Reshaping a minibinder against a bacterial O-acetyl-ADP-ribose deacetylase

Target sequence: MGLQFIKGDITEIKADVIVNAANTELKHGGGVARAILLKGGKIIQEESDKIGWVDLGDFAITSAGNLKAKKIVHIPTIDYKNSKKISYSMLESVLIKVFSWCKENKMKSIALPLLGTGVVGLEKERAKEIIKKVARDFEDLDVMVVEK

Starting binder, 93 residues: QIDYLREIIRKKAEEFKKLIESAKNSKGQGLFQIMHGFQQFPSEVIDLIEDEEQAEKFEKAFDEAWEIVENLYEGNEPLTDDHAKKVLELLDV

A model of the two together, with the target as the first chain:
Amino acid sequence: MGLQFIKGDITEIKADVIVNAANTELKHGGGVARAILLKGGKIIQEESDKIGWVDLGDFAITSAGNLKAKKIVHIPTIDYKNSKKISYSMLESVLIKVFSWCKENKMKSIALPLLGTGVVGLEKERAKEIIKKVARDFEDLDVMVVEK
Amino acid sequence: QIDYLREIIRKKAEEFKKLIESAKNSKGQGLFQIMHGFQQFPSEVIDLIEDEEQAEKFEKAFDEAWEIVENLYEGNEPLTDDHAKKVLELLDV
Repeated sequence: MGLQFIKGDITEIKADVIVNAANTELKHGGGVARAILLKGGKIIQEESDKIGWVDLGDFAITSAGNLKAKKIVHIPTIDYKNSKKISYSMLESVLIKVFSWCKENKMKSIALPLLGTGVVGLEKERAKEIIKKVARDFEDLDVMVVEK
Repeated sequence: QIDYLREIIRKKAEEFKKLIESAKNSKGQGLFQIMHGFQQFPSEVIDLIEDEEQAEKFEKAFDEAWEIVENLYEGNEPLTDDHAKKVLELLDV
């Protein structure tokens, strides 16, 4: 159904799941993470603090606060504390985990940024190809890739 | 309680100012450390600001300061004296 590439503000998108480009500490102080926190409200940071840490290659879930979503999935792309960044292979692996979680939890739509293409420095076209590759196996999930 | 909150805000502002000064004319590593510091700031500072108008003003200044640093890092450009001055002025609230 579908995979769409959209220009826009991810915090304004209506979807069952919105993906945050997080860091491993789940401190939402900059970039997409800060936009999500400001629009969604402090409950997102409060729930994130209870989780505390998420390794590269894994994800965490919080409520969505005031965002037009049921849940936020936090995918860390950067580990500031250990000076590590998500790789292409980790991005593919974590997207499979997240899309599988959506299927298992009856989520019909997901909006995500181009993970790893800002501060982390992954090539945009390569990141898009990974998203396309993974999305093929999840035909019942509507996937929106949101670029500024 | 107010004195406690003021001390936390002051201490964080001093830490951040020191981080900016230490990273002047650097790129890459220094900017990465600044961005890490920025990630810490909202959870420890903004929620402590009781005045909604002042909190909103700080949030806007913080976002502008972040964008300056983020663009420099992504462009592999140094934090010049002018950049540092601008960032410090934005955060002097």

The target site includes a glycine-rich loop (G29 to G31) with N23 and E25 nearby, a helix carrying R34, a loop from I78 to K85, and another holding G118 and V119. The binder faces it with helices 2 and 3. All structures and outcomes here are computed, not measured. Each mutant is built on the running best and compared with it.

1. F32Y and F62Y come together. Binder F32 in helix 2 rests against target I78, Y80 and S83, and F62 in helix 3 against target R34. Per the model, the pair probably lowers affinity, so both are dropped. The mutant has no reliable placement on the target, and the loss can't be assigned to either added hydroxyl.

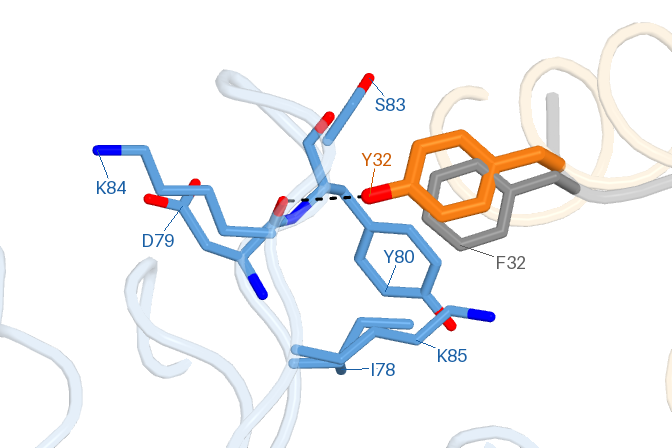
F32Y near target I78, Y80 and S83, with the old side chain gray, the new one orange and target residues blue. Throughout, dashed lines are the polar contacts of just the one model drawn; the text counts only contacts that most of the models share.

2. F38V shrinks a helix 2 side chain that only grazes target G29. The predicted effect on binding is neutral, and F38 stays. Valine makes no lasting target contact, while nearby contacts reshuffle: binder Q39, for instance, loses target G29 but hydrogen-bonds to E25. The ring seems to contribute little here.

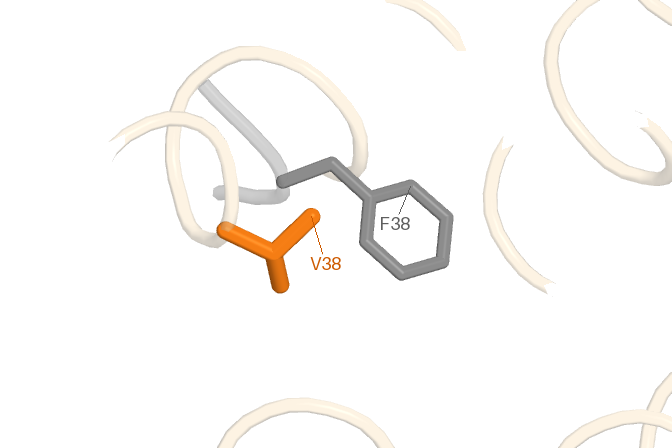
F38V, with no target residue close enough to draw.

3. F32P replaces the ring lying against target I78, Y80 and S83. When you put it into the binder, predicted affinity falls sharply, so it is discarded. No dependable complex emerges. Proline offers much less surface and lacks the backbone NH a helix normally uses, and either could matter.

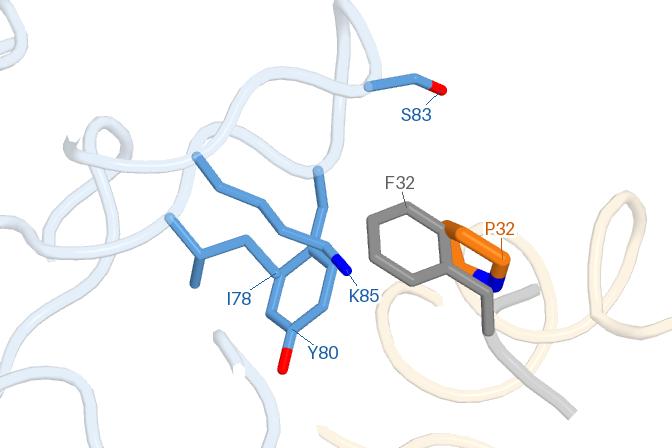
F32P beside target I78, Y80, S83 and K85.

4. P42V changes a helix 2 proline that touches target G29. The modelled result is a gain in binding, making this the running best. Valine keeps G29 and reaches target R34, while binder Q39 gains a hydrogen bond to target Y80, S43 meets K27, and I46 meets L37. Removing proline may let the helix settle more closely along the site.

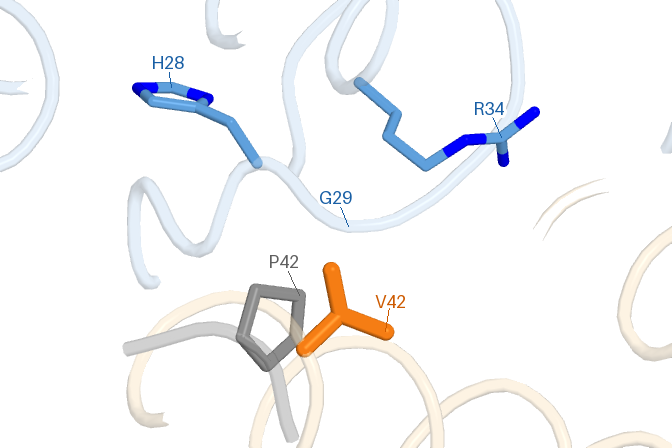
P42V with target H28, G29 and R34.

5. H36R replaces a helix 2 histidine that hydrogen-bonds to target E25 and leans on E25 and Y80. If it is introduced, binding is predicted to weaken greatly, so histidine stays. Arginine looks like a natural partner for glutamate, but the model can't place this mutant with confidence, leaving no contacts to explain the loss.

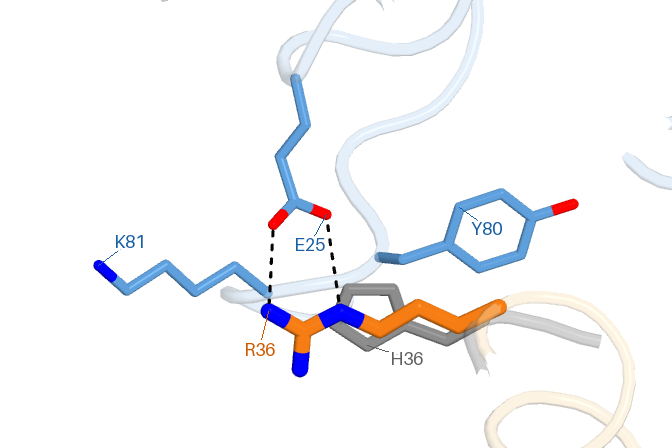
H36R near target E25, Y80 and K81.

6. Q39E swaps amide for carboxylate in helix 2. Binder Q39 hydrogen-bonds to target N23, Y80 and the backbone of G29 and G30. Were the binder to take on Q39E, the expected result would be a large improvement in binding, and it is carried forward. Glutamate keeps those bonds and nestles against G30, while binder S43 meets target H28. Backbone NH groups in glycine-rich loops often cradle anions, which plausibly explains the preference.

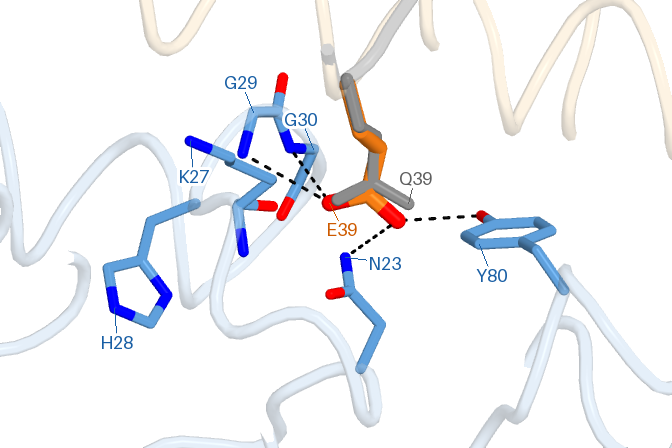
Q39E among target N23, G29, G30 and Y80.

7. Y73D replaces a helix 3 tyrosine that hydrogen-bonds to target K85 and covers V119. Per the model, affinity probably drops steeply, so Y73 stays. Aspartate only brushes those residues. Binder E74 also loses its bond to the V119 backbone, and D47 loses target Q45. A negative charge could suit K85, but aspartate is apparently too short to use it or to cover V119.

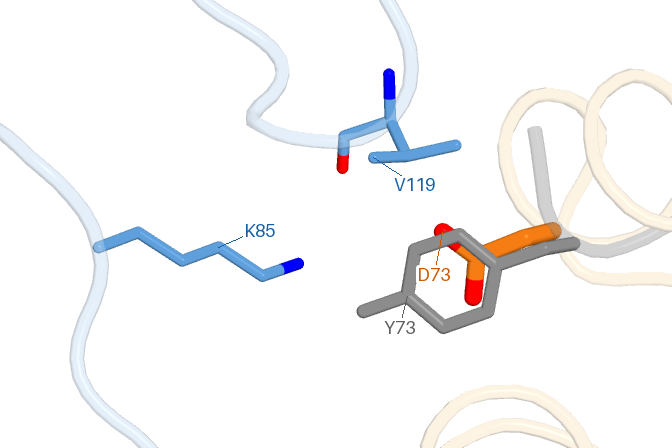
Y73D with target K85 and V119.

8. V42I adds a carbon to the binder valine touching target G29 and R34. The computed effect on binding is strongly detrimental, and valine is retained. Isoleucine touches the same residues, but binder E39 loses its snug contact with target G30, S43 loses H28, and I46 loses L37. The extra bulk probably props helix 2 away from the target.

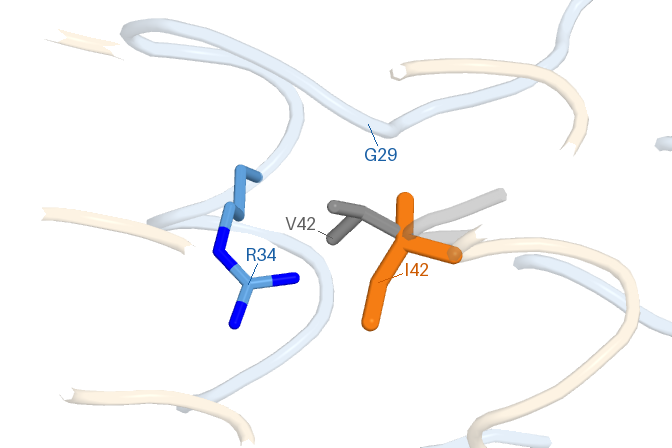
V42I against target G29 and R34.

9. M35L alters a helix 2 methionine lying against target Y80 and V119. With it in the binder, predicted affinity holds, and the running best keeps methionine. Leucine touches both residues too, though binder D47 loses target Q45. Either hydrophobic side chain seems adequate for this patch.

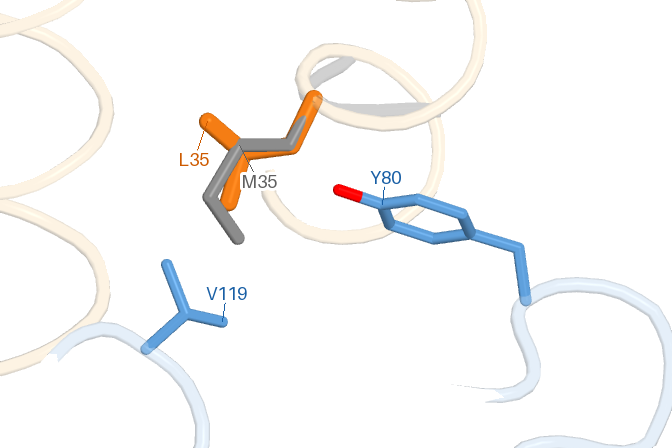
M35L with target Y80 and V119.

10. E59A and E74L both change helix 3. Binder E59 forms a salt bridge with target R34 and touches L38, while E74 touches target G118 and hydrogen-bonds to the V119 backbone. The modelled result is a large loss of binding relative to the running best, so neither is kept. The complex can't be placed reliably. Neither new side chain can make those polar bonds, but their separate costs are unknown.

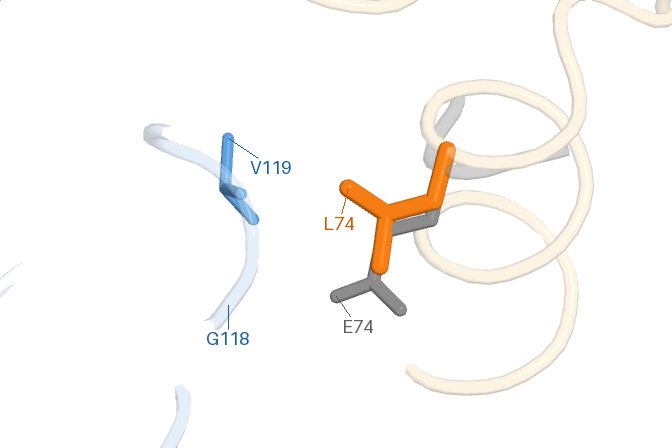
E74L near target G118 and V119, with the mutant laid onto the earlier design's pose.

11. F32Y now comes alone, at a binder ring currently touching target I78, Y80 and K85. If it is introduced, binding is expected to weaken, so F32 stays. Tyrosine keeps I78 and Y80, trades K85 for S83, and hydrogen-bonds to the target's D79 backbone. The contacts don't clearly explain the loss, though the new bond may not repay the cost of stripping water from the hydroxyl.

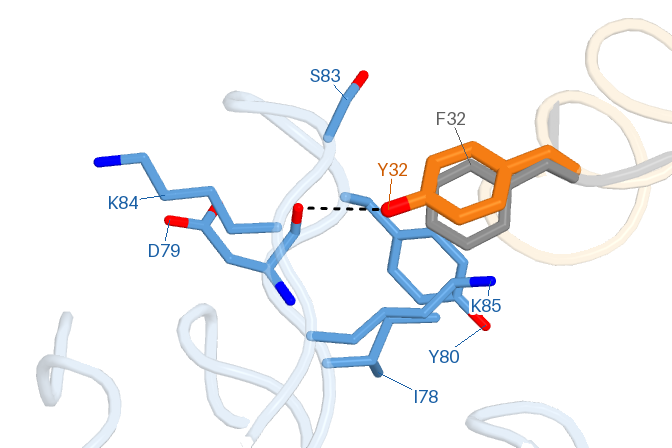
F32Y alongside target I78, D79, Y80, S83 and K85.

12. W66H shrinks the helix 3 tryptophan resting on target G30. Were the binder to take it on, the predicted result would be a large loss of binding, so it is rejected. Histidine still touches G30, but binder E39 loses its bonds to the G29 and G30 backbone, and D47 loses target Q45. The bigger ring may hold the loop and E39 in register.

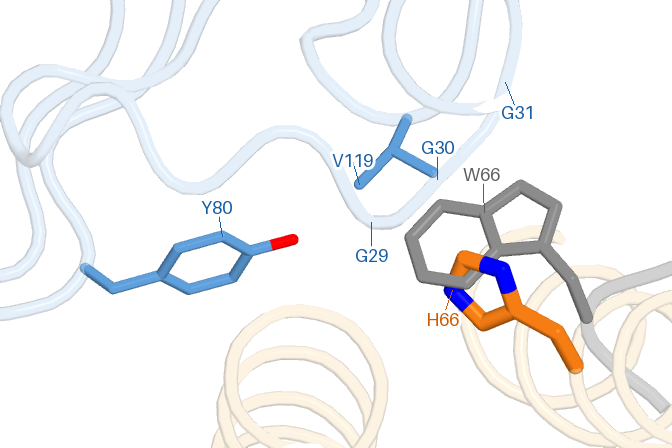
W66H near target G29, G30, G31, Y80 and V119.

13. I2E and H36R come together. Binder I2 in helix 1 has no lasting target contact, and H36 hydrogen-bonds to target E25 and touches Y80. Per the model, the pair probably boosts affinity, and both join the running best. E2 stays off the interface, while R36 forms a salt bridge with E25 and lies along Y80 and K81. Binder Q29 and Q33 gain hydrogen bonds to target S83 and the Y80 backbone, respectively. H36R fared badly in mutant 5, but Q39E and I2E were both absent then, so neither new substitution can take sole credit.

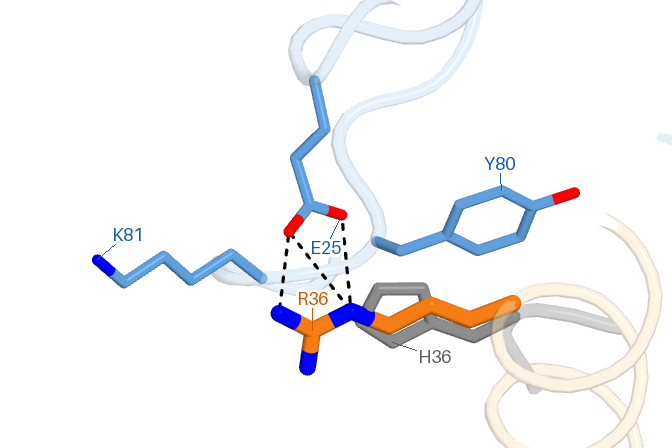
H36R with target E25, Y80 and K81.

14. Q29E and E74Q exchange amide and acid in opposite directions. Binder Q29 in helix 2 hydrogen-bonds to target S83, and E74 touches target G118 and bonds to the V119 backbone. The predicted effect on binding is neutral, and neither is adopted. E29 keeps the S83 bond, while Q74 bonds to the G118 backbone instead. Hydrogen bonding may matter more than charge here, though opposing effects could cancel.

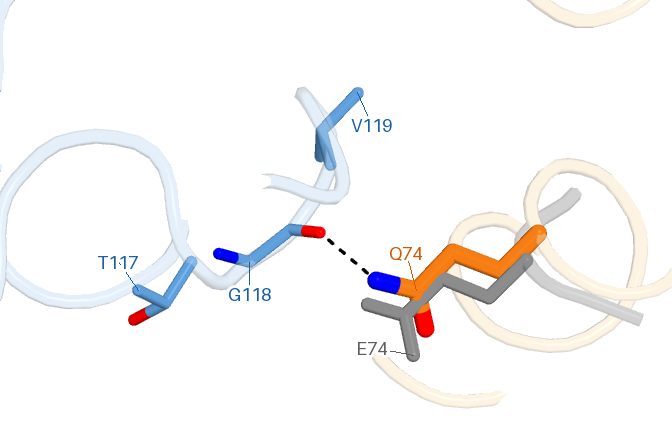
E74Q beside target T117, G118 and V119.

15. S43V replaces a helix 2 serine touching target H28. When you put it into the binder, predicted affinity falls, so serine stays. Valine touches target K27, H28 and Q45, but binder D47 leaves Q45 and sits near the like-charged target E46, and binder E59 loses its salt bridge with R34. The bulkier residue may shift the binder into a poorer electrostatic fit.

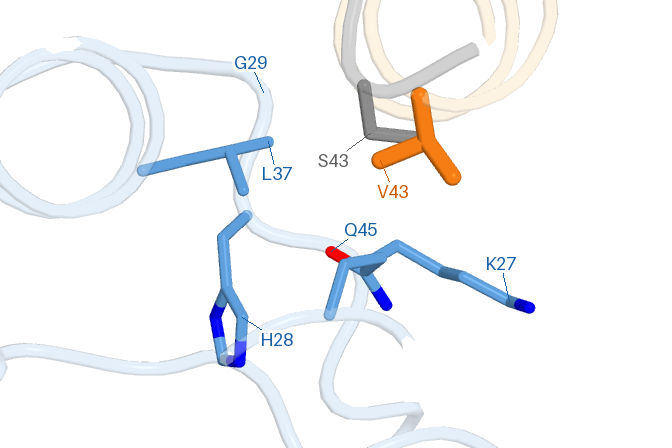
S43V with target K27, H28 and Q45.

The overall best is mutant 13, which carries I2E, H36R, Q39E and P42V. It is predicted to bind far better than the start, with a confidently modelled interface.

Final sequence: QEDYLREIIRKKAEEFKKLIESAKNSKGQGLFQIMRGFEQFVSEVIDLIEDEEQAEKFEKAFDEAWEIVENLYEGNEPLTDDHAKKVLELLDV

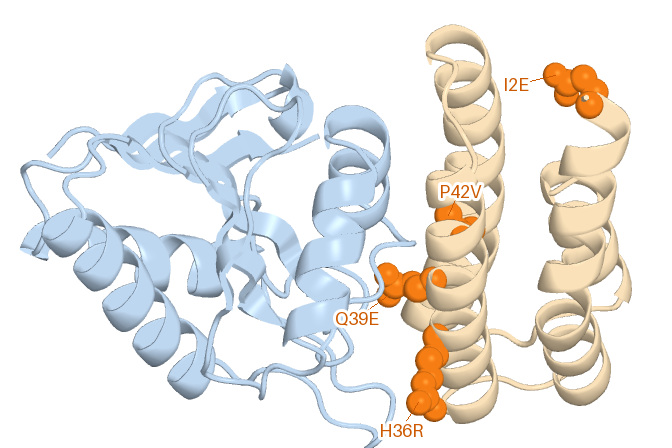
The final complex, target pale blue and binder pale orange, with side chains that differ from the start as orange spheres.

For this target, the predictions favor a glutamate at binder position 39, bonded to target N23, Y80 and the G29 and G30 backbone. Around it they favor a large ring at 66, valine at 42 and a small serine at 43. Toward target Y80 and V119, they favor phenylalanine at 32, methionine or leucine at 35, and a tyrosine at 73 that also reaches K85. Arginine at 36 pairs with target E25, but is favored only in the later background that includes E2 and E39. Binder E59 and D63 complement target R34 and position 74 bonds to target backbone, though none was tested alone. Position 38 appears tolerant.

The predictions argue against proline at 32 or 42, a hydroxyl on ring 32, extra bulk at 42 or 43, smaller polar replacements at 66 or 73, and removing the acids at 59 and 74 together.